Student: The target is the ribosomal protein S18 acetylase RimI from Cognatishimia, or possibly one domain of it. Its sequence is: MILQIRPAVASDVDETRDILTASQGHQPWLSRLRFWQSTRSYCDMMVRRGWVKVAVNSGHILGFLARDQQYIHALYVARDNRGQHIGHHLLRDAQMQEVALELCTAQSNAGAQRFYLREGFREIARSSGWQNDRQEPDIRYRWERGAL

The binder is an antibody Fv, with its heavy chain (HC) and light chain (LC) each numbered sequentially. It starts as: VH: EVKLHQSGAELVNPGASVKISCKAPGYTFTSYAMEWVKQRPGHGLEWIGEINLKSGYTNYNEKFKDKATFTADTSSNTAYMQLSSLTSDDSAVYYCAKQSPMYWGQGTTVTVSS VL: DIELTQSPSSMYASLGERVTITCKASQDIHQFLNWFQQKPGKSPKTLIYHTNLLHDGVPSRFSGSGSGQDYSLIISSLEFEDMGIYYCLQYFKDPTTFGGGTKLELK

Computed backbone of the complex, before any changes:
Amino acid sequence: MILQIRPAVASDVDETRDILTASQGHQPWLSRLRFWQSTRSYCDMMVRRGWVKVAVNSGHILGFLARDQQYIHALYVARDNRGQHIGHHLLRDAQMQEVALELCTAQSNAGAQRFYLREGFREIARSSGWQNDRQEPDIRYRWERGAL
Amino acid sequence: EVKLHQSGAELVNPGASVKISCKAPGYTFTSYAMEWVKQRPGHGLEWIGEINLKSGYTNYNEKFKDKATFTADTSSNTAYMQLSSLTSDDSAVYYCAKQSPMYWGQGTTVTVSS
Amino acid sequence: DIELTQSPSSMYASLGERVTITCKASQDIHQFLNWFQQKPGKSPKTLIYHTNLLHDGVPSRFSGSGSGQDYSLIISSLEFEDMGIYYCLQYFKDPTTFGGGTKLELK
Repeated sequence: MILQIRPAVASDVDETRDILTASQGHQPWLSRLRFWQSTRSYCDMMVRRGWVKVAVNSGHILGFLARDQQYIHALYVARDNRGQHIGHHLLRDAQMQEVALELCTAQSNAGAQRFYLREGFREIARSSGWQNDRQEPDIRYRWERGAL
Repeated sequence: EVKLHQSGAELVNPGASVKISCKAPGYTFTSYAMEWVKQRPGHGLEWIGEINLKSGYTNYNEKFKDKATFTADTSSNTAYMQLSSLTSDDSAVYYCAKQSPMYWGQGTTVTVSS
Repeated sequence: DIELTQSPSSMYASLGERVTITCKASQDIHQFLNWFQQKPGKSPKTLIYHTNLLHDGVPSRFSGSGSGQDYSLIISSLEFEDMGIYYCLQYFKDPTTFGGGTKLELK
């Protein structure tokens, strides 16, 4: 498989939305999206702001990562392409460009937690989710390049 | 350091138009959105809107949709904001700002003569 | 529109003092909050993005914290060059909105 990672463009919004929508059906804890008018408007915002890189093979988007500098807002892989290291390649692309990265994921998402720990992230905080109108407990992860 | 250079101060008559430029050397111009912000004493800072420099897609604050028009010239790495039908309420300092990472221009003072 | 209320509107502090400036949002903004500084006649300078991440080249004495509706900018030990006006901005929902500013002056 030849995987290309490139910045997203406006024509990528619908495929990015489809990947995120499929993930919502399997990840009911994705509470952040309820504060947006639609999944498409959320994806459109991320692409407009220049946050999104897409992983592409043969003209098809297999996954995407959205980040603002060191903060990762989203990382999703199309369900049929899991186990092909798409998430690793997207994250490694970000790790090559930043000296540190941070993100949050749900405490209920053991798969995401195992993935980020394997990728060299460490837990730096937990929250109950109730203090700040969040409805789901989360964990904050941080990765730092070579520096301790 | 990213440095955004805006065009110089403008003194204009009511009803006229003005076009402010924002030159963005030193990075890939089309990889980032450009924002525009208005600042007046006593009225704080107001977001006018943004332009995606690669697609040309614009997103305006509803307050400014009939006042401001964004364009860009990628060959010169320059973004533009045109303000139309100027009134004294349009007298302000106007900033461009690059998103992610966020860097600000030096500002352009527009004075609409009363 | 999401309203940001900064406190205090102005303050005096001594060199070496710990300074805390607050920004309260009218609704949950999910840490989509930046801090910037503006000195008279100068370009605004971004300090903090996404609540707590230090912008490139900003001294480590600056830090940010917060979640939900309540956010803070902290200067751990005030220096002479830290005089100016500090603003928060939110980018959770359009339109982007700004706090009213906090003027920081030395005693």

Where does it sit?

Tutor: It covers a site that includes the target's helical residues Phe35, Arg48 and Arg49, loop residues Trp51, Gln69 and Gln70, and strand residues Asp68 and Tyr71. Antibody residues always carry HC or LC here, and the rest belong to the target. Every structure and binding change we discuss is a computational prediction, not an observation.

Student: What does LC Tyr49Asp do?

Tutor: Computed binding goes down sharply. This framework tyrosine rests against Gln69 and hydrogen-bonds to the backbone of Gln70. With aspartate there is no reliable placement of the antibody, so we can only infer that a short, charged side chain cannot do the ring's job. We keep the starting sequence.

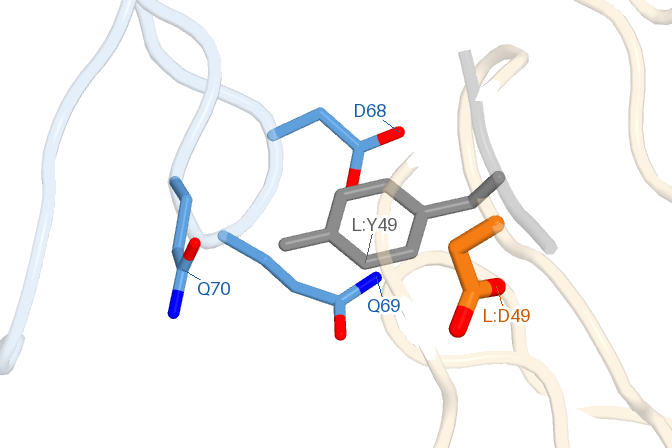
LC Tyr49Asp is overlaid on the earlier pose, with the old side chain gray, the new one orange, and target Asp68, Gln69 and Gln70 blue. These views use one predicted model apiece and draw its polar contacts as dashes; the description keeps to bonds found in a majority of the models.

Student: And LC Tyr91Met?

Tutor: The modelled interface improves, and this becomes the working design. In CDR-L3, both residues lie against Arg49 and hydrogen-bond to it through their backbone. Methionine gives up the tyrosine's contact with Trp51, so added contact is not the explanation. Perhaps a flexible chain fits beside the arginine more easily than a ring.

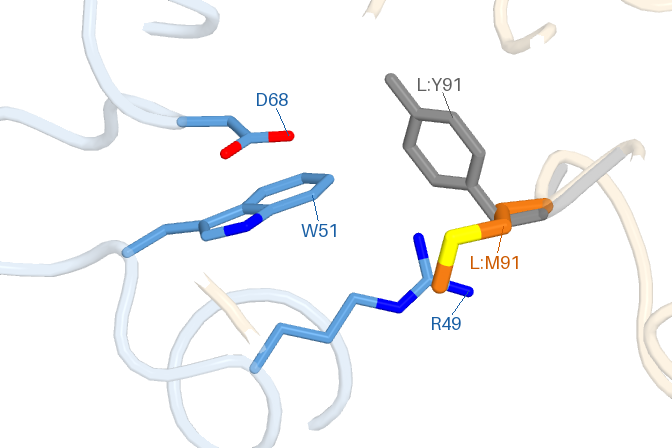
LC Tyr91Met is shown with target Arg49, Trp51 and Asp68.

Student: What about HC Tyr57Leu + LC Lys93Thr?

Tutor: That design is predicted to bind better, and both swaps carry forward. In CDR-H2, the tyrosine leans on Arg48, whereas leucine only grazes Ala10. In CDR-L3, the lysine brushes Phe35, and threonine brushes both Phe35 and Trp36. Such light contacts do not explain the gain, and neither swap can claim it alone.

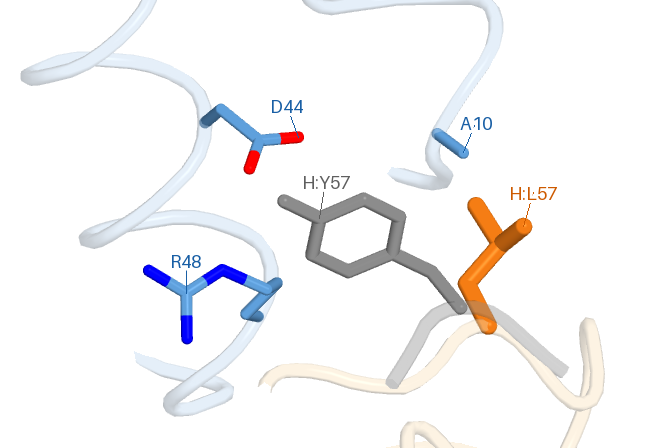
HC Tyr57Leu is shown with target Ala10, Asp44 and Arg48.

Student: How does LC Leu53Phe fare?

Tutor: Computed binding is essentially unchanged, so the working design keeps leucine. This CDR-L2 residue sits against Gln70 and Tyr71. Phenylalanine keeps both contacts and also reaches Glu102, which suggests there is room for a ring but no clear reward for it here.

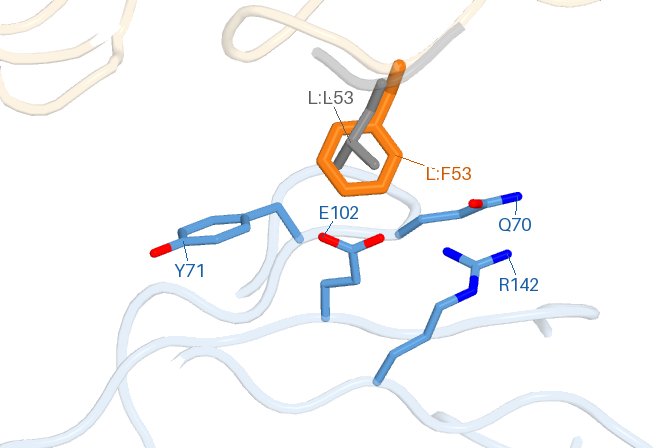
LC Leu53Phe appears beside target Gln70, Tyr71, Glu102 and Arg142.

Student: What happens with HC Leu57Tyr + LC Phe92His?

Tutor: The calculation strongly disfavors the pair, and it is dropped. The restored tyrosine trades a faint touch on Ala10 for contact with Arg48 and Asp44, hydrogen-bonding to the latter. In CDR-L3, histidine keeps the phenylalanine's contact with Phe35, adds Arg32, and bonds through its backbone to Trp36. HC Lys54 also meets Val9. These gains leave the loss unexplained, though a polar ring may be a poorer partner for hydrophobic Phe35.

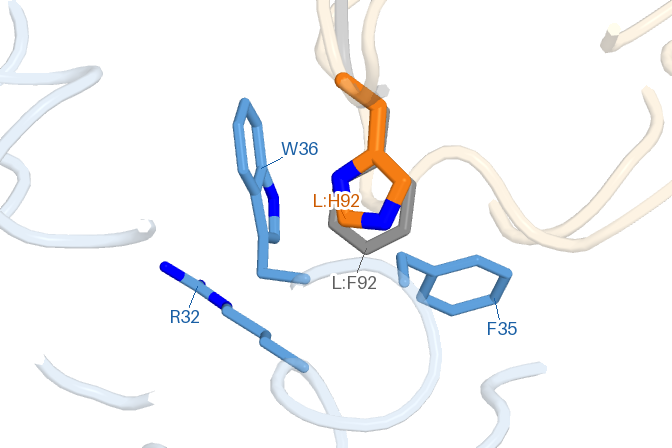
LC Phe92His is shown with target Arg32, Phe35 and Trp36.

Student: And LC Phe32Val + LC Thr93Arg?

Tutor: Together they are predicted to strengthen binding, and both join the working design. In CDR-L1, the phenylalanine lies against Trp51 and His73, while valine hardly reaches His73. Arginine replaces the threonine's light contacts with a hydrogen bond to the backbone of Phe35. Elsewhere, Arg49 gains contact with HC Ala33 and a salt bridge with HC Glu50. The antibody may settle better around Arg49, but we cannot tell which swap is responsible.

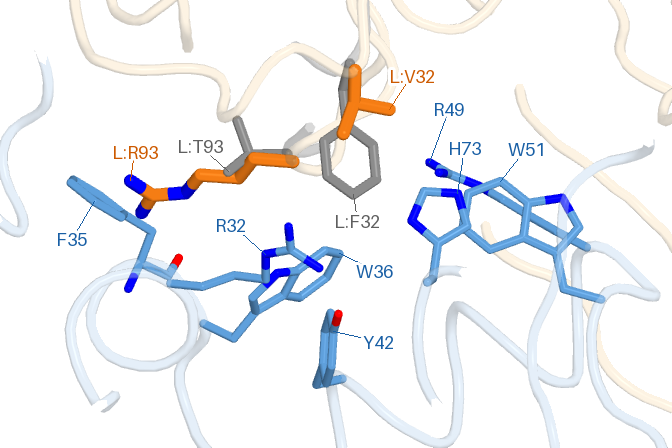
LC Phe32Val + LC Thr93Arg appear among target residues including Phe35, Trp36, Arg49, Trp51 and His73.

Student: What does LC Asp94Thr do?

Tutor: It is predicted to weaken binding greatly, so aspartate stays. This CDR-L3 carboxylate forms salt bridges with both Arg48 and Arg49. The threonine design yields no trustworthy structure, but the likely cost is removing a negative charge from beside two positive ones.

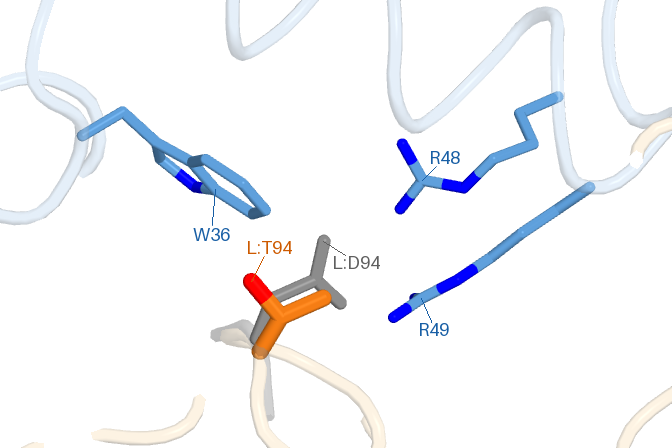
LC Asp94Thr is overlaid on the earlier pose near target Trp36, Arg48 and Arg49.

Student: How about LC Met91Trp?

Tutor: The modelled interface deteriorates, and we keep methionine. Tryptophan preserves the backbone hydrogen bond to Arg49 but no longer nestles against that residue, and HC Ser100 loses its hydrogen bond to Trp51. The bulky ring plausibly disturbs the fit of its neighbors.

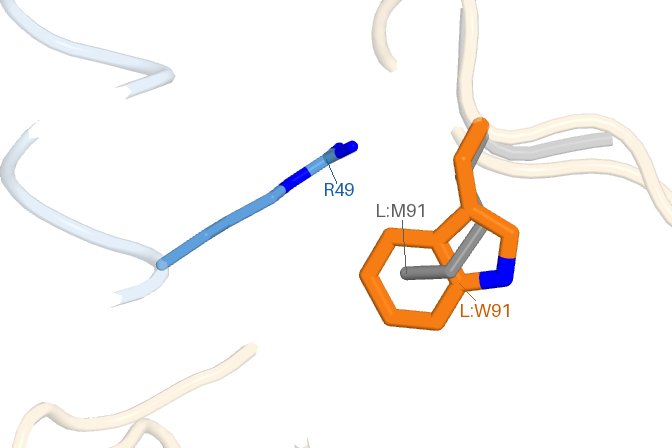
LC Met91Trp is shown with target Arg49.

Student: What comes of HC Asn52Asp + LC Leu53Phe?

Tutor: This design is predicted to bind far worse, and neither swap is kept. The CDR-H2 asparagine touches Arg48 and hydrogen-bonds to its backbone, while the leucine meets Gln70 and Tyr71. The new pose is too uncertain to read. Since LC Leu53Phe alone is neutral in an earlier design, suspicion falls on aspartate, whose side chain cannot donate a hydrogen bond as an amide can.

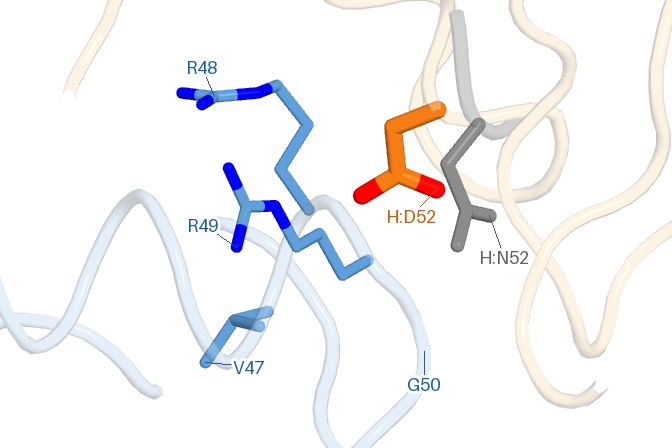
HC Asn52Asp is overlaid on the earlier pose near target Val47, Arg48, Arg49 and Gly50.

Student: And LC Met91His?

Tutor: Computed binding goes down, so methionine remains. Histidine keeps the existing contacts with Arg49 and even adds a hydrogen bond to it. However, the HC Glu50 salt bridge to Arg49 disappears, as do the hydrogen bonds from HC Asn52 to the Arg48 backbone and from HC Ser100 to Trp51. A local gain seems to come at the expense of the surrounding network.

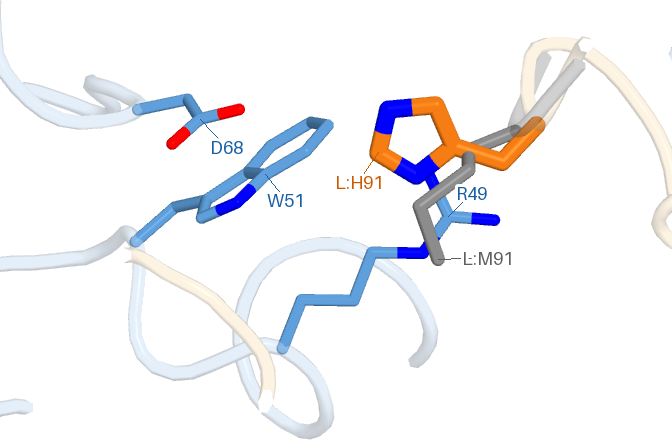
LC Met91His appears beside target Arg49, Trp51 and Asp68.

Student: What about HC Asn59Ile + LC Leu53Tyr?

Tutor: The modelled interface deteriorates badly, and the working design stands. The CDR-H2 asparagine rests on Arg48, and the leucine on Gln70 and Tyr71, but neither replacement holds a consistent contact. The antibody shifts, and LC Asn52 loses a hydrogen bond to Arg140. Either the branched isoleucine or the longer, hydroxyl-bearing tyrosine could be the cause.

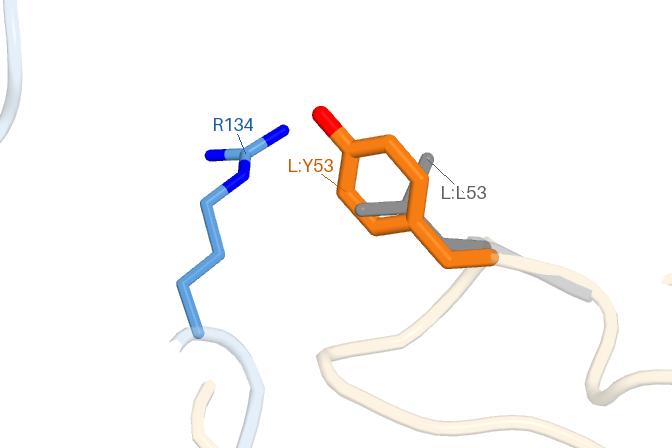
LC Leu53Tyr is shown near target Arg134, with the old binder overlaid on the new pose.

Student: How does HC Gln99Met fare?

Tutor: Computed binding goes up, and the swap enters the working design. The CDR-H3 glutamine only skims Arg49 and Trp51, whereas methionine fits against both. LC Asp94 also gains contact with Trp36. A nonpolar chain of similar length probably suits the Trp51 ring and the hydrocarbon stem of Arg49 better than an amide does.

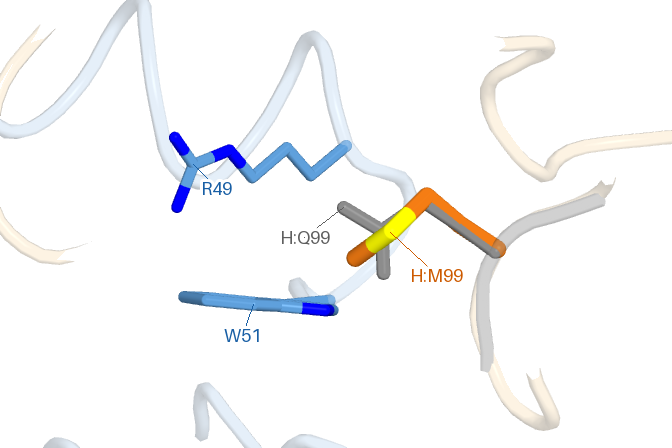
HC Gln99Met is shown with target Arg49 and Trp51.

Student: What happens with HC Ser100Thr + LC Leu53Ile?

Tutor: They are predicted to weaken binding severely and are set aside. The CDR-H3 serine hydrogen-bonds to Trp51 and Asp68, while threonine bonds to the backbone of Arg49 instead. The leucine by now contacts Gln70, Tyr71 and Glu102, but isoleucine only grazes the first two. HC Tyr32 also loses Gly50, HC Met99 loses Trp51, and LC Gln27 loses Phe35. Both swaps put a branch next to the backbone, which may spoil the fit at either place.

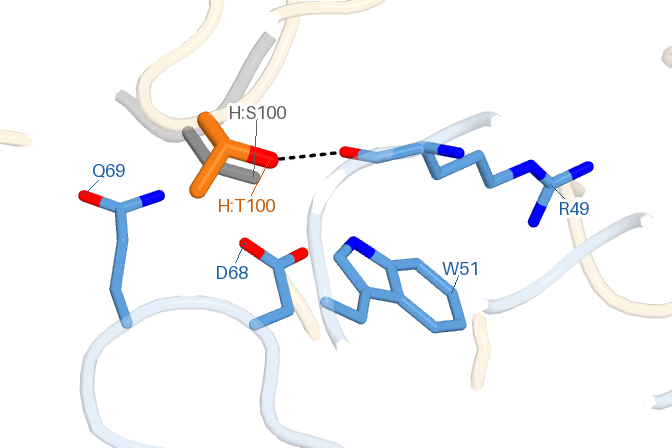
HC Ser100Thr appears beside target Arg49, Trp51, Asp68 and Gln69.

Student: And HC Ser100Pro?

Tutor: It is heavily disfavored by the calculation, so serine stays. Proline touches Gly50 but has no hydroxyl for Trp51 and Asp68. Although LC His30 picks up Gln135, HC Tyr32 loses Gly50, HC Glu50 loses its salt bridge to Arg49, and LC Asp28 loses its bond to the Asp133 backbone. This position appears to need a small, precisely placed hydroxyl.

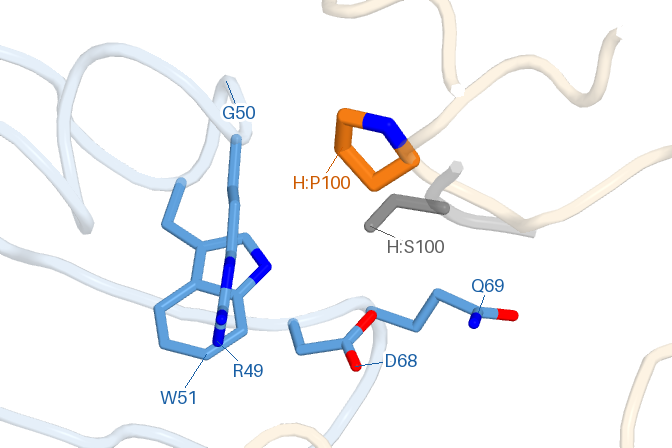
HC Ser100Pro is shown with target Arg49, Gly50, Trp51, Asp68 and Gln69.

Student: What does LC Leu53Val do?

Tutor: Computed binding goes down steeply, and the swap is discarded. Where leucine spans Gln70, Tyr71 and Glu102, valine scarcely reaches Gln70. HC Met99 loses Trp51, and LC Asp28 loses both a hydrogen bond and an unfavorable charge pairing with Asp133. Valine is probably too short to cover this patch.

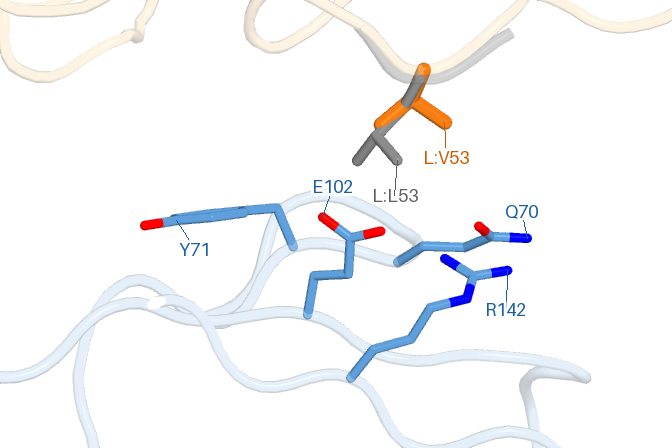
LC Leu53Val appears beside target Gln70, Tyr71, Glu102 and Arg142.

Student: How about LC Tyr49Asn + LC Phe92Val?

Tutor: That design is predicted to bind much worse, so both rings stay. The tyrosine lies against Asp68 and Gln69 and bonds to the Gln70 backbone, while asparagine merely brushes the first two. Valine retains the phenylalanine's Phe35 contact and backbone hydrogen bond to Trp36, but loses Arg32. HC Tyr32 also parts from Gly50, and HC Asn52 from Arg48. Lost reach is a reasonable explanation, though the two effects cannot be separated.

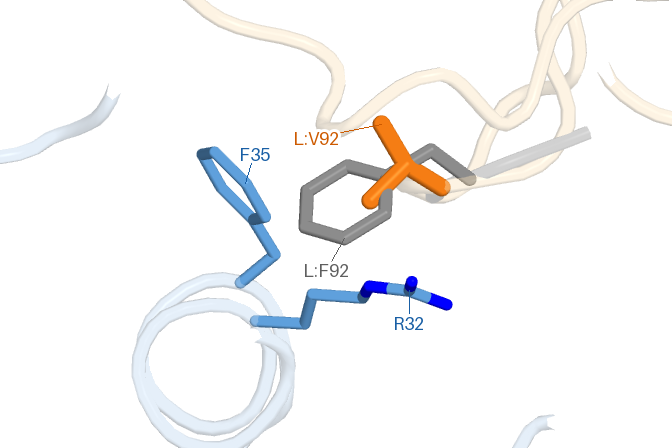
LC Phe92Val is shown with target Arg32 and Phe35.

Student: And HC Asn59Gln + LC Leu53Phe?

Tutor: The calculation favors the pair, and both enter the working design. Glutamine rests on Arg48 as asparagine does, and phenylalanine covers Gln70, Tyr71 and Glu102 as leucine does. The new contact is elsewhere, between HC Leu57 and Val47. The earlier neutral result for LC Leu53Phe hints that the longer glutamine matters, but the surrounding design has changed, so the credit stays with the pair.

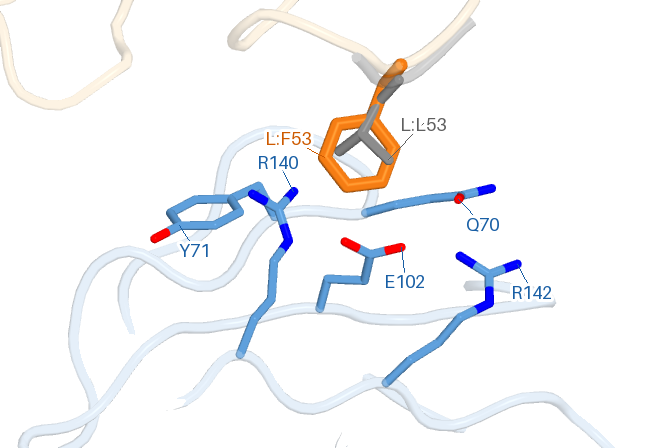
LC Leu53Phe is shown with target Gln70, Tyr71, Glu102, Arg140 and Arg142.

Student: Which design comes out best overall?

Tutor: The one we have just reached, which is predicted to bind far better than the start and has a confidently modelled interface. It carries HC Tyr57Leu + HC Asn59Gln + HC Gln99Met + LC Phe32Val + LC Leu53Phe + LC Tyr91Met + LC Lys93Arg.

Its sequence is: VH: EVKLHQSGAELVNPGASVKISCKAPGYTFTSYAMEWVKQRPGHGLEWIGEINLKSGLTQYNEKFKDKATFTADTSSNTAYMQLSSLTSDDSAVYYCAKMSPMYWGQGTTVTVSS VL: DIELTQSPSSMYASLGERVTITCKASQDIHQVLNWFQQKPGKSPKTLIYHTNFLHDGVPSRFSGSGSGQDYSLIISSLEFEDMGIYYCLQMFRDPTTFGGGTKLELK

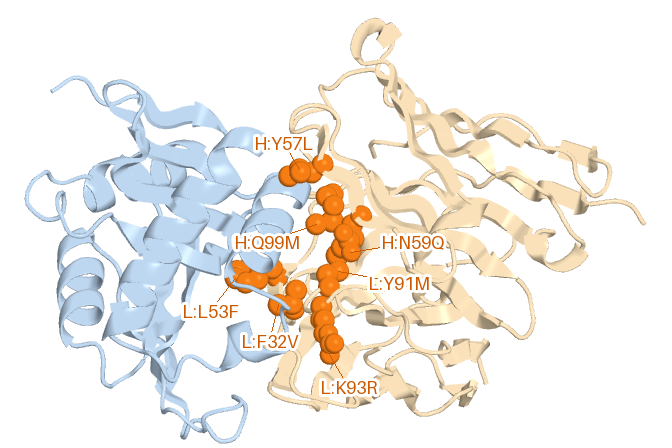
The whole final complex shows the target in pale blue and the binder in pale orange, with side chains that differ from the start as orange spheres.

Student: So what does this target want from a binder?

Tutor: The predictions favor surrounding Arg48 and Arg49. Acidic LC Asp94 and HC Glu50 pair with their charges, amides at HC 52 and HC 59 lie along Arg48, and flexible methionines at LC 91 and HC 99 fit against Arg49. Next to these, HC Ser100 supplies a small hydroxyl for Trp51 and Asp68.

Farther out, they favor side chains with reach: tyrosine at LC 49 for Gln69 and the Gln70 backbone, leucine or phenylalanine at LC 53 for Gln70 and Tyr71, and phenylalanine at LC 92 with arginine at LC 93 for Phe35. The evidence for those last two positions, like that for the amides, comes only from paired swaps.

They argue against removing the charge at LC 94, putting a ring at LC 91, replacing HC Ser100, or shortening LC 49 or LC 53. Be wary, too, of an extra hydrogen bond that comes at the cost of the network around the two arginines.